User: The target is a stress-response A/B barrel domain-containing protein from Nitriliruptor sp., possibly just one domain of it, and the binder is a 70-residue minibinder.

Target: MGIEARRLLVKGGRRAPAPIGPEASRPYPNARAPATGRPGPAGRTDPDPKESDVIWHVVRFDCTEVDEETRQELEASMAALADLDEVAWLRVARDVEEPTITGLLTVFTDVEALTRYRVHPEHLPVVERIKALGIPTVRLDIATDDEPADLP

Starting binder: SPAIVAGFYRAQAALDRVDPSDARAVYEVMTAVSALRKRAKREDPATFERFSRGLERRIRRVAAYPYPYQ

Co-folded model of the target and the binder:
């Protein structure tokens, strides 16, 4: 009775963070998004990303169960990925409110670079370590009309 | 350029045949595709444009494979 309402409020607040998949979260500075969005058969909201779109790749890692030494080694291996030709810009940092959360922000000049990064022989060992450590992850890939020259 | 056209047909076939779960093979195909597109955009922009939509669709299909990646 009253307990359910309390739990729903607590769970709802946490369970409805930016609930949406990429399509719902894209309205910001994407100036190239169709002005009205074509109302397709299923009411599509986003166009397919173009090959030339700049890609912002954002990953949230929940490192709650990872000891600090191992976490620092992992973060350093992520930071080293900035040296890959495929990566235009990269930052590894911890969340400002949740100290157990590590963020990785990686920018690619196009979809081809992202595709090569995903299978890059230096990236794969990092992915395998994250998997072996059982680190929960959430990923967001955003296509934008940024110019490569304007990237940080 | 006939050589660039032939290159694009080979790139399409390679993208169609590659096992998306084979990361090494995908990396090798994507590296070759990227080099061809860069060369074609410089040397034969008409052929680059002619093949762009078909290649972009194939690249997106390969890129959609759900690697455990970050």
């Amino acid at each position: 009775m009253g307990i359910e309402a309390r739990r729903l409020l607590v769970k709802g607040g946490r369970r409805a963070p930016a609930p949406i998949g990429p399509e719902a979260s894209r309205p910001y500075p994407n100036a190239r998004a169709p002005a009205t969005g074509r109302p397709g058969p299923a009411g599509r909201t986003d166009p397919d990303p173009k090959e030339s779109d700049v890609i912002w790749h954002v990953v949230r890692f929940d490192c709650t169960e990872v000891d600090e030494e191992t976490r620092q080694e992992l973060e350093a291996s992520m930071a080293a990925l900035a040296d890959l030709d495929e990566v235009a810009w990269l930052r590894v940092a911890r969340d400002v409110e949740e100290p157990t959360i590590t963020g990785l922000l990686t920018v690619f000049t196009d979809v081809e670079a992202l595709t090569r990064y995903r299978v890059h022989p230096e990236h794969l060992p990092v992915v395998e370590r994250i998997k072996a450590l059982g680190i929960p992850t959430v990923r967001l890939d955003i296509a934008t009309d940024d110019e490569p020259a304007d990237l940080p | 350029s006939p050589a660039i056209v032939a290159g694009f047909y080979r790139a399409q076939a390679a993208l169609d045949r590659v096992d998306p779960s084979d990361a090494r093979a995908v990396y090798e195909v994507m590296t070759a595709v990227s080099a061809l597109r860069k060369r074609a955009k410089r040397e034969d922009p008409a052929t680059f444009e002619r093949f762009s939509r078909g290649l972009e669709r194939r690249i997106r299909r390969v890129a959609a494979y759900p690697y455990p990646y970050q």

Where does the binder sit?

Expert: Its second and third helices lie against the target's helical stretch around E112, R116 and V119, while its tail reaches toward strand residues H57, F61 and R139. All structures and binding outcomes here are computed, not measured.

User: The first candidate is S52E/Y67R/Y69D. Will it let the binder engage the target more strongly?

Expert: Yes, more strongly in the prediction, so it becomes the working design. In the binder's tail, Y67 rests on target V119; R67 keeps that contact and adds packing and a backbone hydrogen bond with R118. Y69 lies against target H57, R118 and R139, whereas D69 forms a salt bridge with R139 and a hydrogen bond with T137. Position 52, in the third helix, makes no lasting contact either way. Pairing an acid with arginine plausibly helps, but the pose shifts and no single change can take the credit.

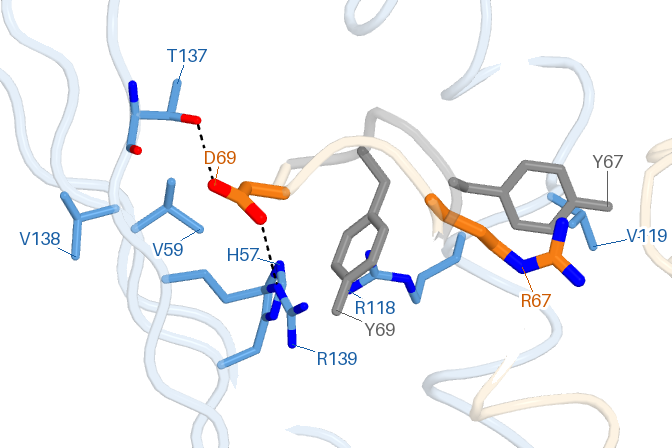
Binder changes Y69D and Y67R near target R118, V119, T137 and R139, with old side chains gray, new ones orange and target residues blue. Each close-up shows one of several predicted models, with close polar atoms joined by dashes; a bond that most other predictions lack is treated as absent in the text.

User: Does A23L render the binder less effective at binding the target?

Expert: Yes, it is predicted to be less effective, and it is set aside. In the second helix, A23 touches target V119. Leucine reaches L124 as well, and binder Y27 gains a hydrogen bond to target E86. These contacts look favorable and do not explain the decline.

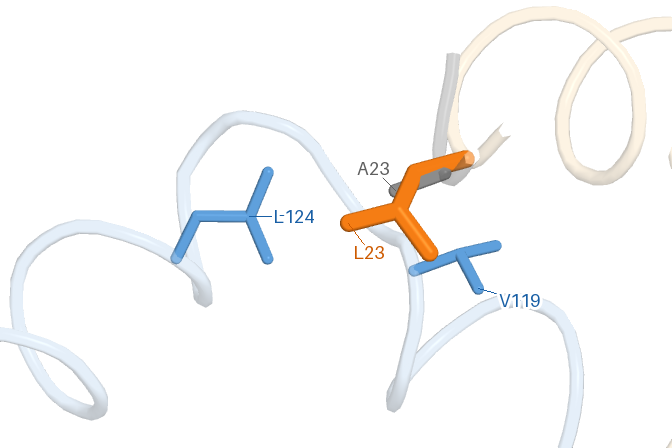
A23L beside target V119 and L124.

User: Would the R37K variant bind better or worse than the working design?

Expert: Better, according to the model, and K37 is kept. Both residues form a salt bridge from the second helix to target E112, though lysine gives up arginine's packing there. Binder Y27 gains packing and a hydrogen bond with target E86, and M30 a backbone hydrogen bond with R116, while a few other contacts lapse. The slimmer side chain may let the helix settle more favorably.

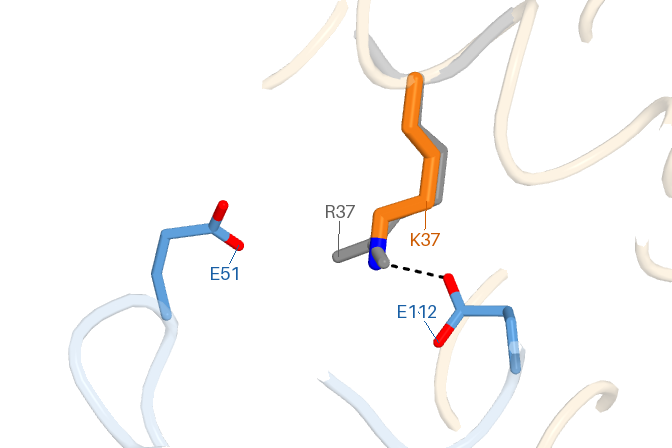
R37K near target E51 and E112, with the old binder overlaid on the new pose.

User: After E52S, does the binder bind more or less avidly?

Expert: More avidly, the prediction suggests, so the original serine returns to the working design. In the current pose, binder E52 sits close to target E51, one negative charge beside another. Serine makes no persistent contact, and the pose shifts. Relief of repulsion is the likely benefit.

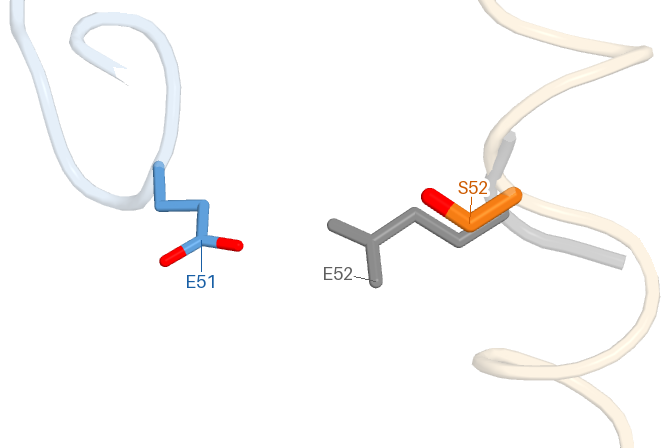
E52S near target E51.

User: Is the interaction likely to be reinforced by M30Q/R60P/Q70R?

Expert: No, it is predicted to be severely undermined, and the changes are dropped. The model cannot place this candidate reliably, so only the old contacts are known. Binder M30 lies against target E112, T115 and R116, and Q70 against F61, V127 and I130. R60 has no steady partner, but proline there could disrupt the third helix. Any of these changes could be responsible.

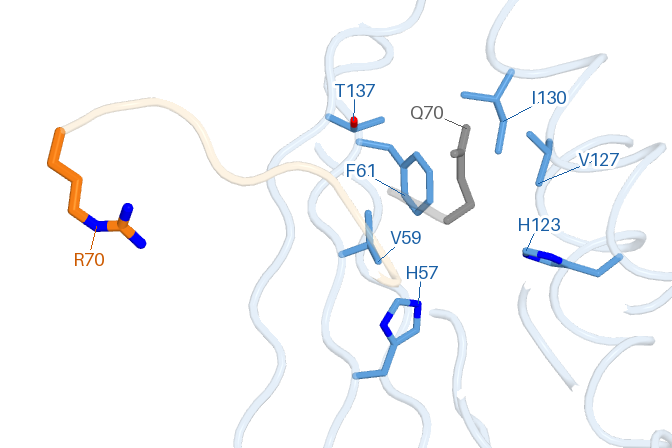
Q70R near target F61, V127 and I130, with the variant overlaid on the earlier pose.

User: Will T31I/E56N let the binder engage the target more strongly?

Expert: No, far less strongly in the model, so neither stays. In the second helix, T31 only grazes target R116, while isoleucine packs against it. In the third, N56 removes a negative charge near target E112 but loses E56's packing on K50. The pose moves, and binder Y27 loses contact with E86 and R116. That may outweigh any electrostatic relief, though the two changes cannot be separated.

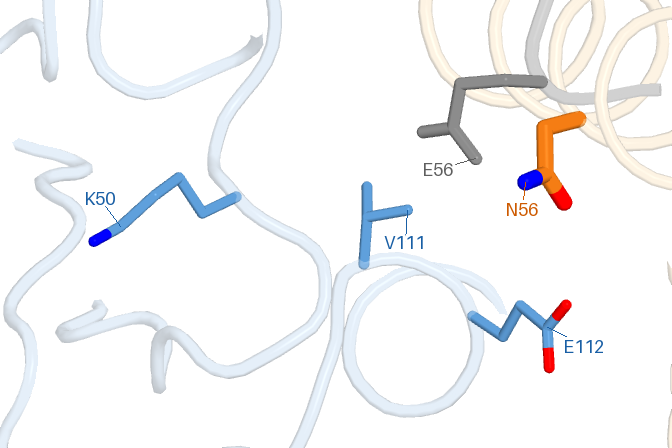
E56N near target K50, V111 and E112.

User: Does K37R/D69F make the binder less effective?

Expert: Yes, much less effective by prediction, and the working design stands. R37 retains the salt bridge to target E112. F69, however, abandons aspartate's links to T137 and R139 and lies against H57, L114 and R118 in a shifted pose. Both changes are suspect, since arginine has already fared worse than lysine at 37 and phenylalanine cannot pair with a charge.

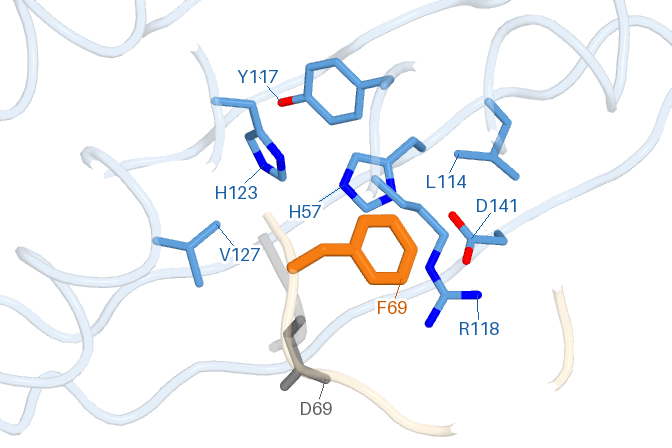
D69F among target H57, L114 and R118.

User: Would the S34E variant bind better or worse than the working design?

Expert: Far worse, computationally, so S34 stays. This second-helix serine hydrogen-bonds to target R116, and glutamate forms a salt bridge with it instead. Yet the pose shifts, binder Y27 leaves target E86, and M30 loses its backbone bond to R116. The longer side chain probably fits poorly here, so one attractive charge pair comes at its neighbors' expense.

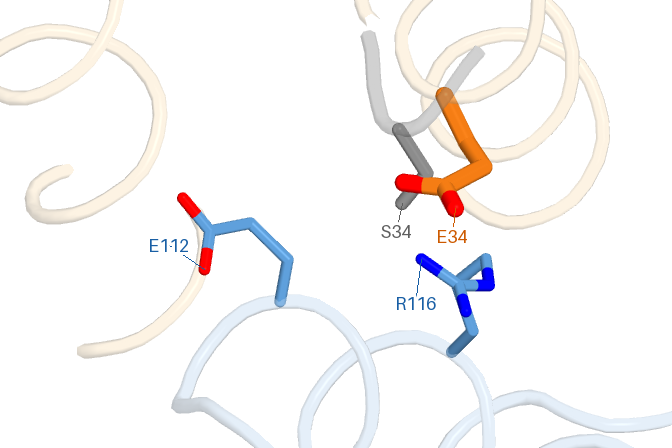
S34E beside target E112 and R116.

User: After D69F alone, does the binder bind more or less avidly?

Expert: Much less avidly, the model indicates, and it is discarded. Phenylalanine trades the bonds to target T137 and R139 for packing on V127. The pose changes, binder R67 and P68 lose their backbone bonds to R118, and P68 comes off V127. This change is damaging even without K37R, which suggests that aspartate helps position the whole tail.

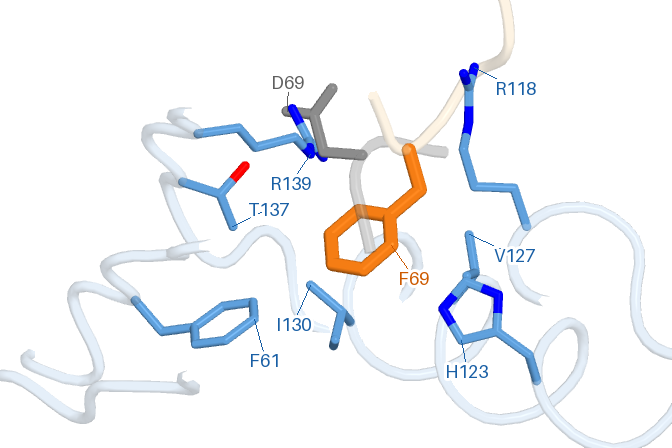
D69F near target V127, T137 and R139.

User: Is the interaction likely to be reinforced by E56D/D69V?

Expert: No, the prediction has it greatly undermined, and both are left behind. Binder D56 loses the packing on target K50 and sits near both E51 and E112, inviting repulsion. V69 still touches T137 and R139, but its side chain offers neither a hydrogen bond nor a charge. As the pose shifts, binder R67 also loses its backbone bond to R118. Either change could contribute.

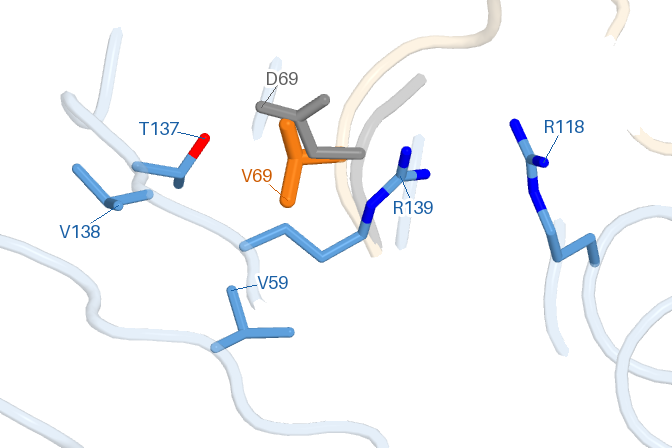
D69V beside target T137 and R139.

User: Will Y27I/K37Q/R67A let the binder engage the target more strongly?

Expert: No, predicted binding is far weaker, and the working design is unchanged. No trustworthy pose emerges. Binder Y27, in the second helix, normally hydrogen-bonds to target E86 and nestles against R116, V119 and H120. The candidate removes that ring, the charge facing E112 and the long side chain covering R118 and V119, so the blame cannot be narrowed down.

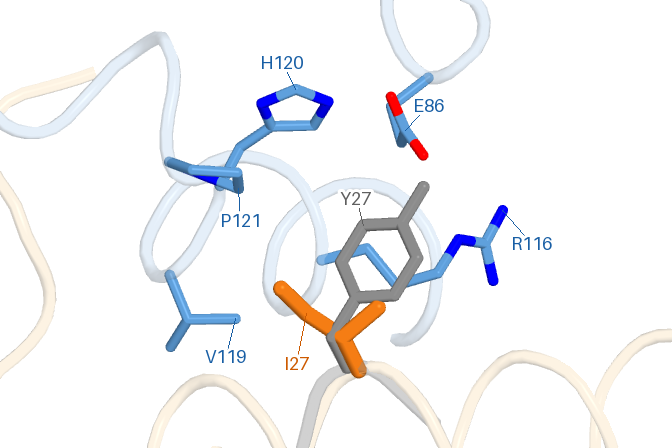
Y27I near target E86, R116, V119 and H120, with the variant overlaid on the earlier pose.

User: Does Y27D/I59K/D69S render the binder less effective?

Expert: Yes, far less effective in the model, and none is retained. The binder's placement is again uncertain. In the old pose, D27 would bring a negative charge toward target E86, K59 would replace the third helix's hydrophobic contact with V111, and S69 would forfeit the salt bridge to R139. Each is a plausible cost.

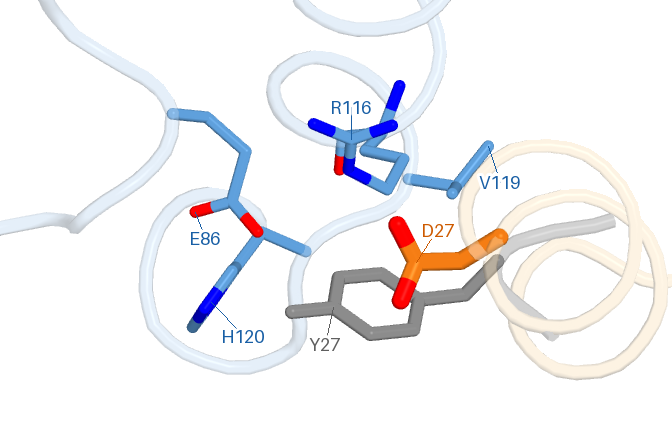
Y27D near target E86, R116, V119 and H120, with the variant overlaid on the earlier pose.

User: Would Y27H/K37R/A63S bind better or worse than the working design?

Expert: Much worse by prediction, so it is dropped too. There is no dependable pose to inspect. Histidine keeps a ring at 27 but may be too short to reach target E86. R37 undoes an earlier gain, and S63 adds polarity where alanine just brushes target V111 and T115. Their separate effects are unknown.

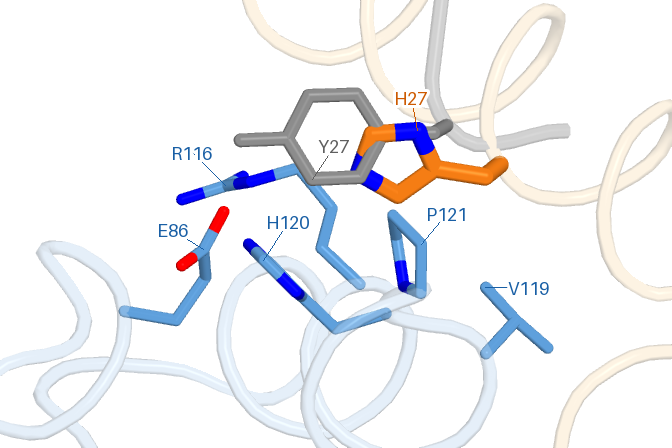
Y27H near target E86, R116, V119 and H120.

User: After A23L/Q70N, does the binder bind more or less avidly?

Expert: More avidly, as modelled, and both join the working design. Binder L23 again spans target V119 and L124. The shorter N70 keeps glutamine's packing on F61, V127 and I130 and its backbone bond to H123, but loses those to H57 and Y117. The pose shifts, and binder D69 gives up its bond to T137. The contacts do not clearly explain the gain. A23L alone fared worse in an earlier design, but Q70N is never tried alone, so the credit stays with the pair.

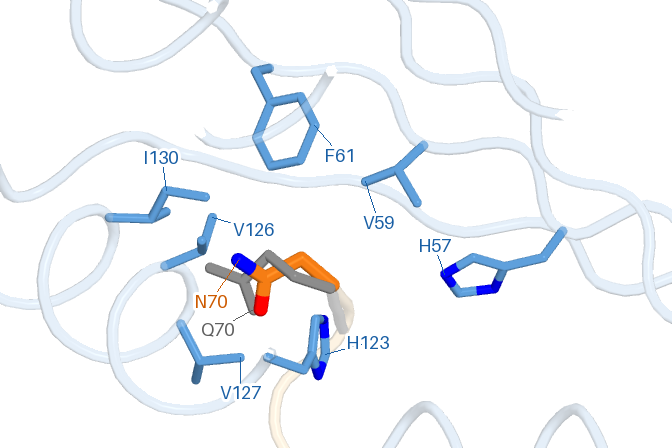
Q70N among target F61, H123, V127 and I130.

User: Is the interaction likely to be reinforced by D69K?

Expert: No, it is expected to be badly undermined, so D69 stays. Lysine touches target T137 and preserves the backbone hydrogen bond to R139, but the salt bridge is gone. With little else altered, reversing the charge near that arginine is the likeliest cause.

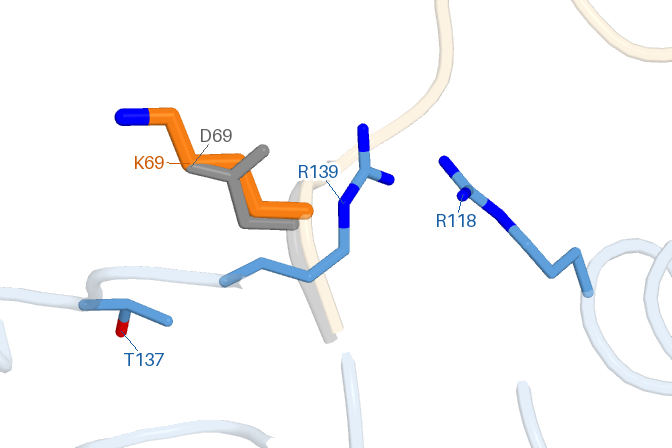
D69K near target R118, T137 and R139.

User: Will Y27L let the binder engage the target more strongly?

Expert: No, far less strongly in the prediction, and Y27 is retained. This change alone leaves the model without a reliable pose. Leucine is hydrophobic but lacks both the hydroxyl that reaches target E86 and the flat ring lying against R116, V119 and H120. One or both features appear to anchor the second helix.

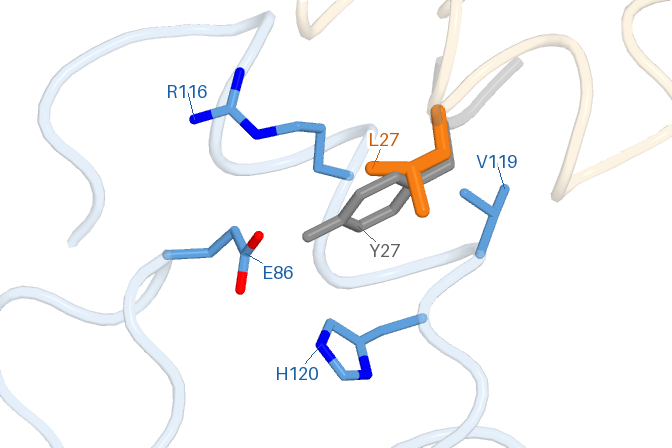
Y27L near target E86, R116, V119 and H120, with the variant overlaid on the earlier pose.

User: Which design is best overall?

Expert: The one carrying A23L/R37K/Y67R/Y69D/Q70N. It is predicted to bind far better than the start, with a confidently modelled interface.

Final binder: SPAIVAGFYRAQAALDRVDPSDLRAVYEVMTAVSALKKRAKREDPATFERFSRGLERRIRRVAAYPRPDN

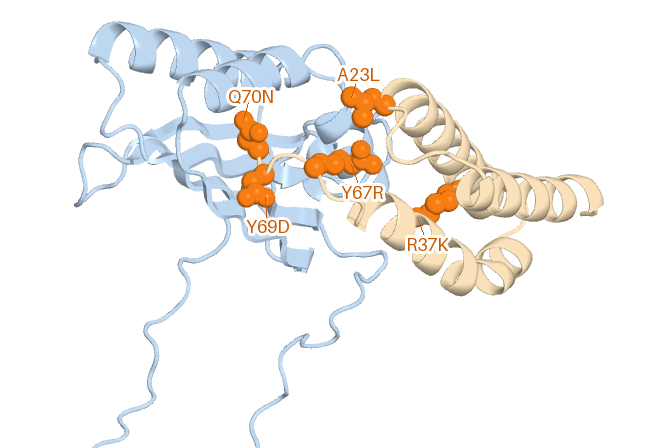
The final complex, with the target pale blue, the binder pale orange and side chains that differ from the start as orange spheres.

User: What does this target want from a binder?

Expert: The predictions favor two anchors: tyrosine at binder position 27, against target E86, R116, V119 and H120, and aspartate at 69, paired with target R139. Along the second helix they prefer a small serine at 34 beside target R116, and lysine over arginine at 37 facing E112.

The best design also has hydrophobic L23, M30 and I59 covering the target's helical face, R67 along R118 and V119, and N70 against F61, V127 and I130. Support for these is less direct, since none shows a benefit in isolation.

The predictions argue against replacing the tyrosine at 27, putting a hydrophobic or positive residue at 69, or placing glutamate at 52, near target E51. They also disfavor glutamate at 34, where a new salt bridge appears to cost more in surrounding contacts than it adds.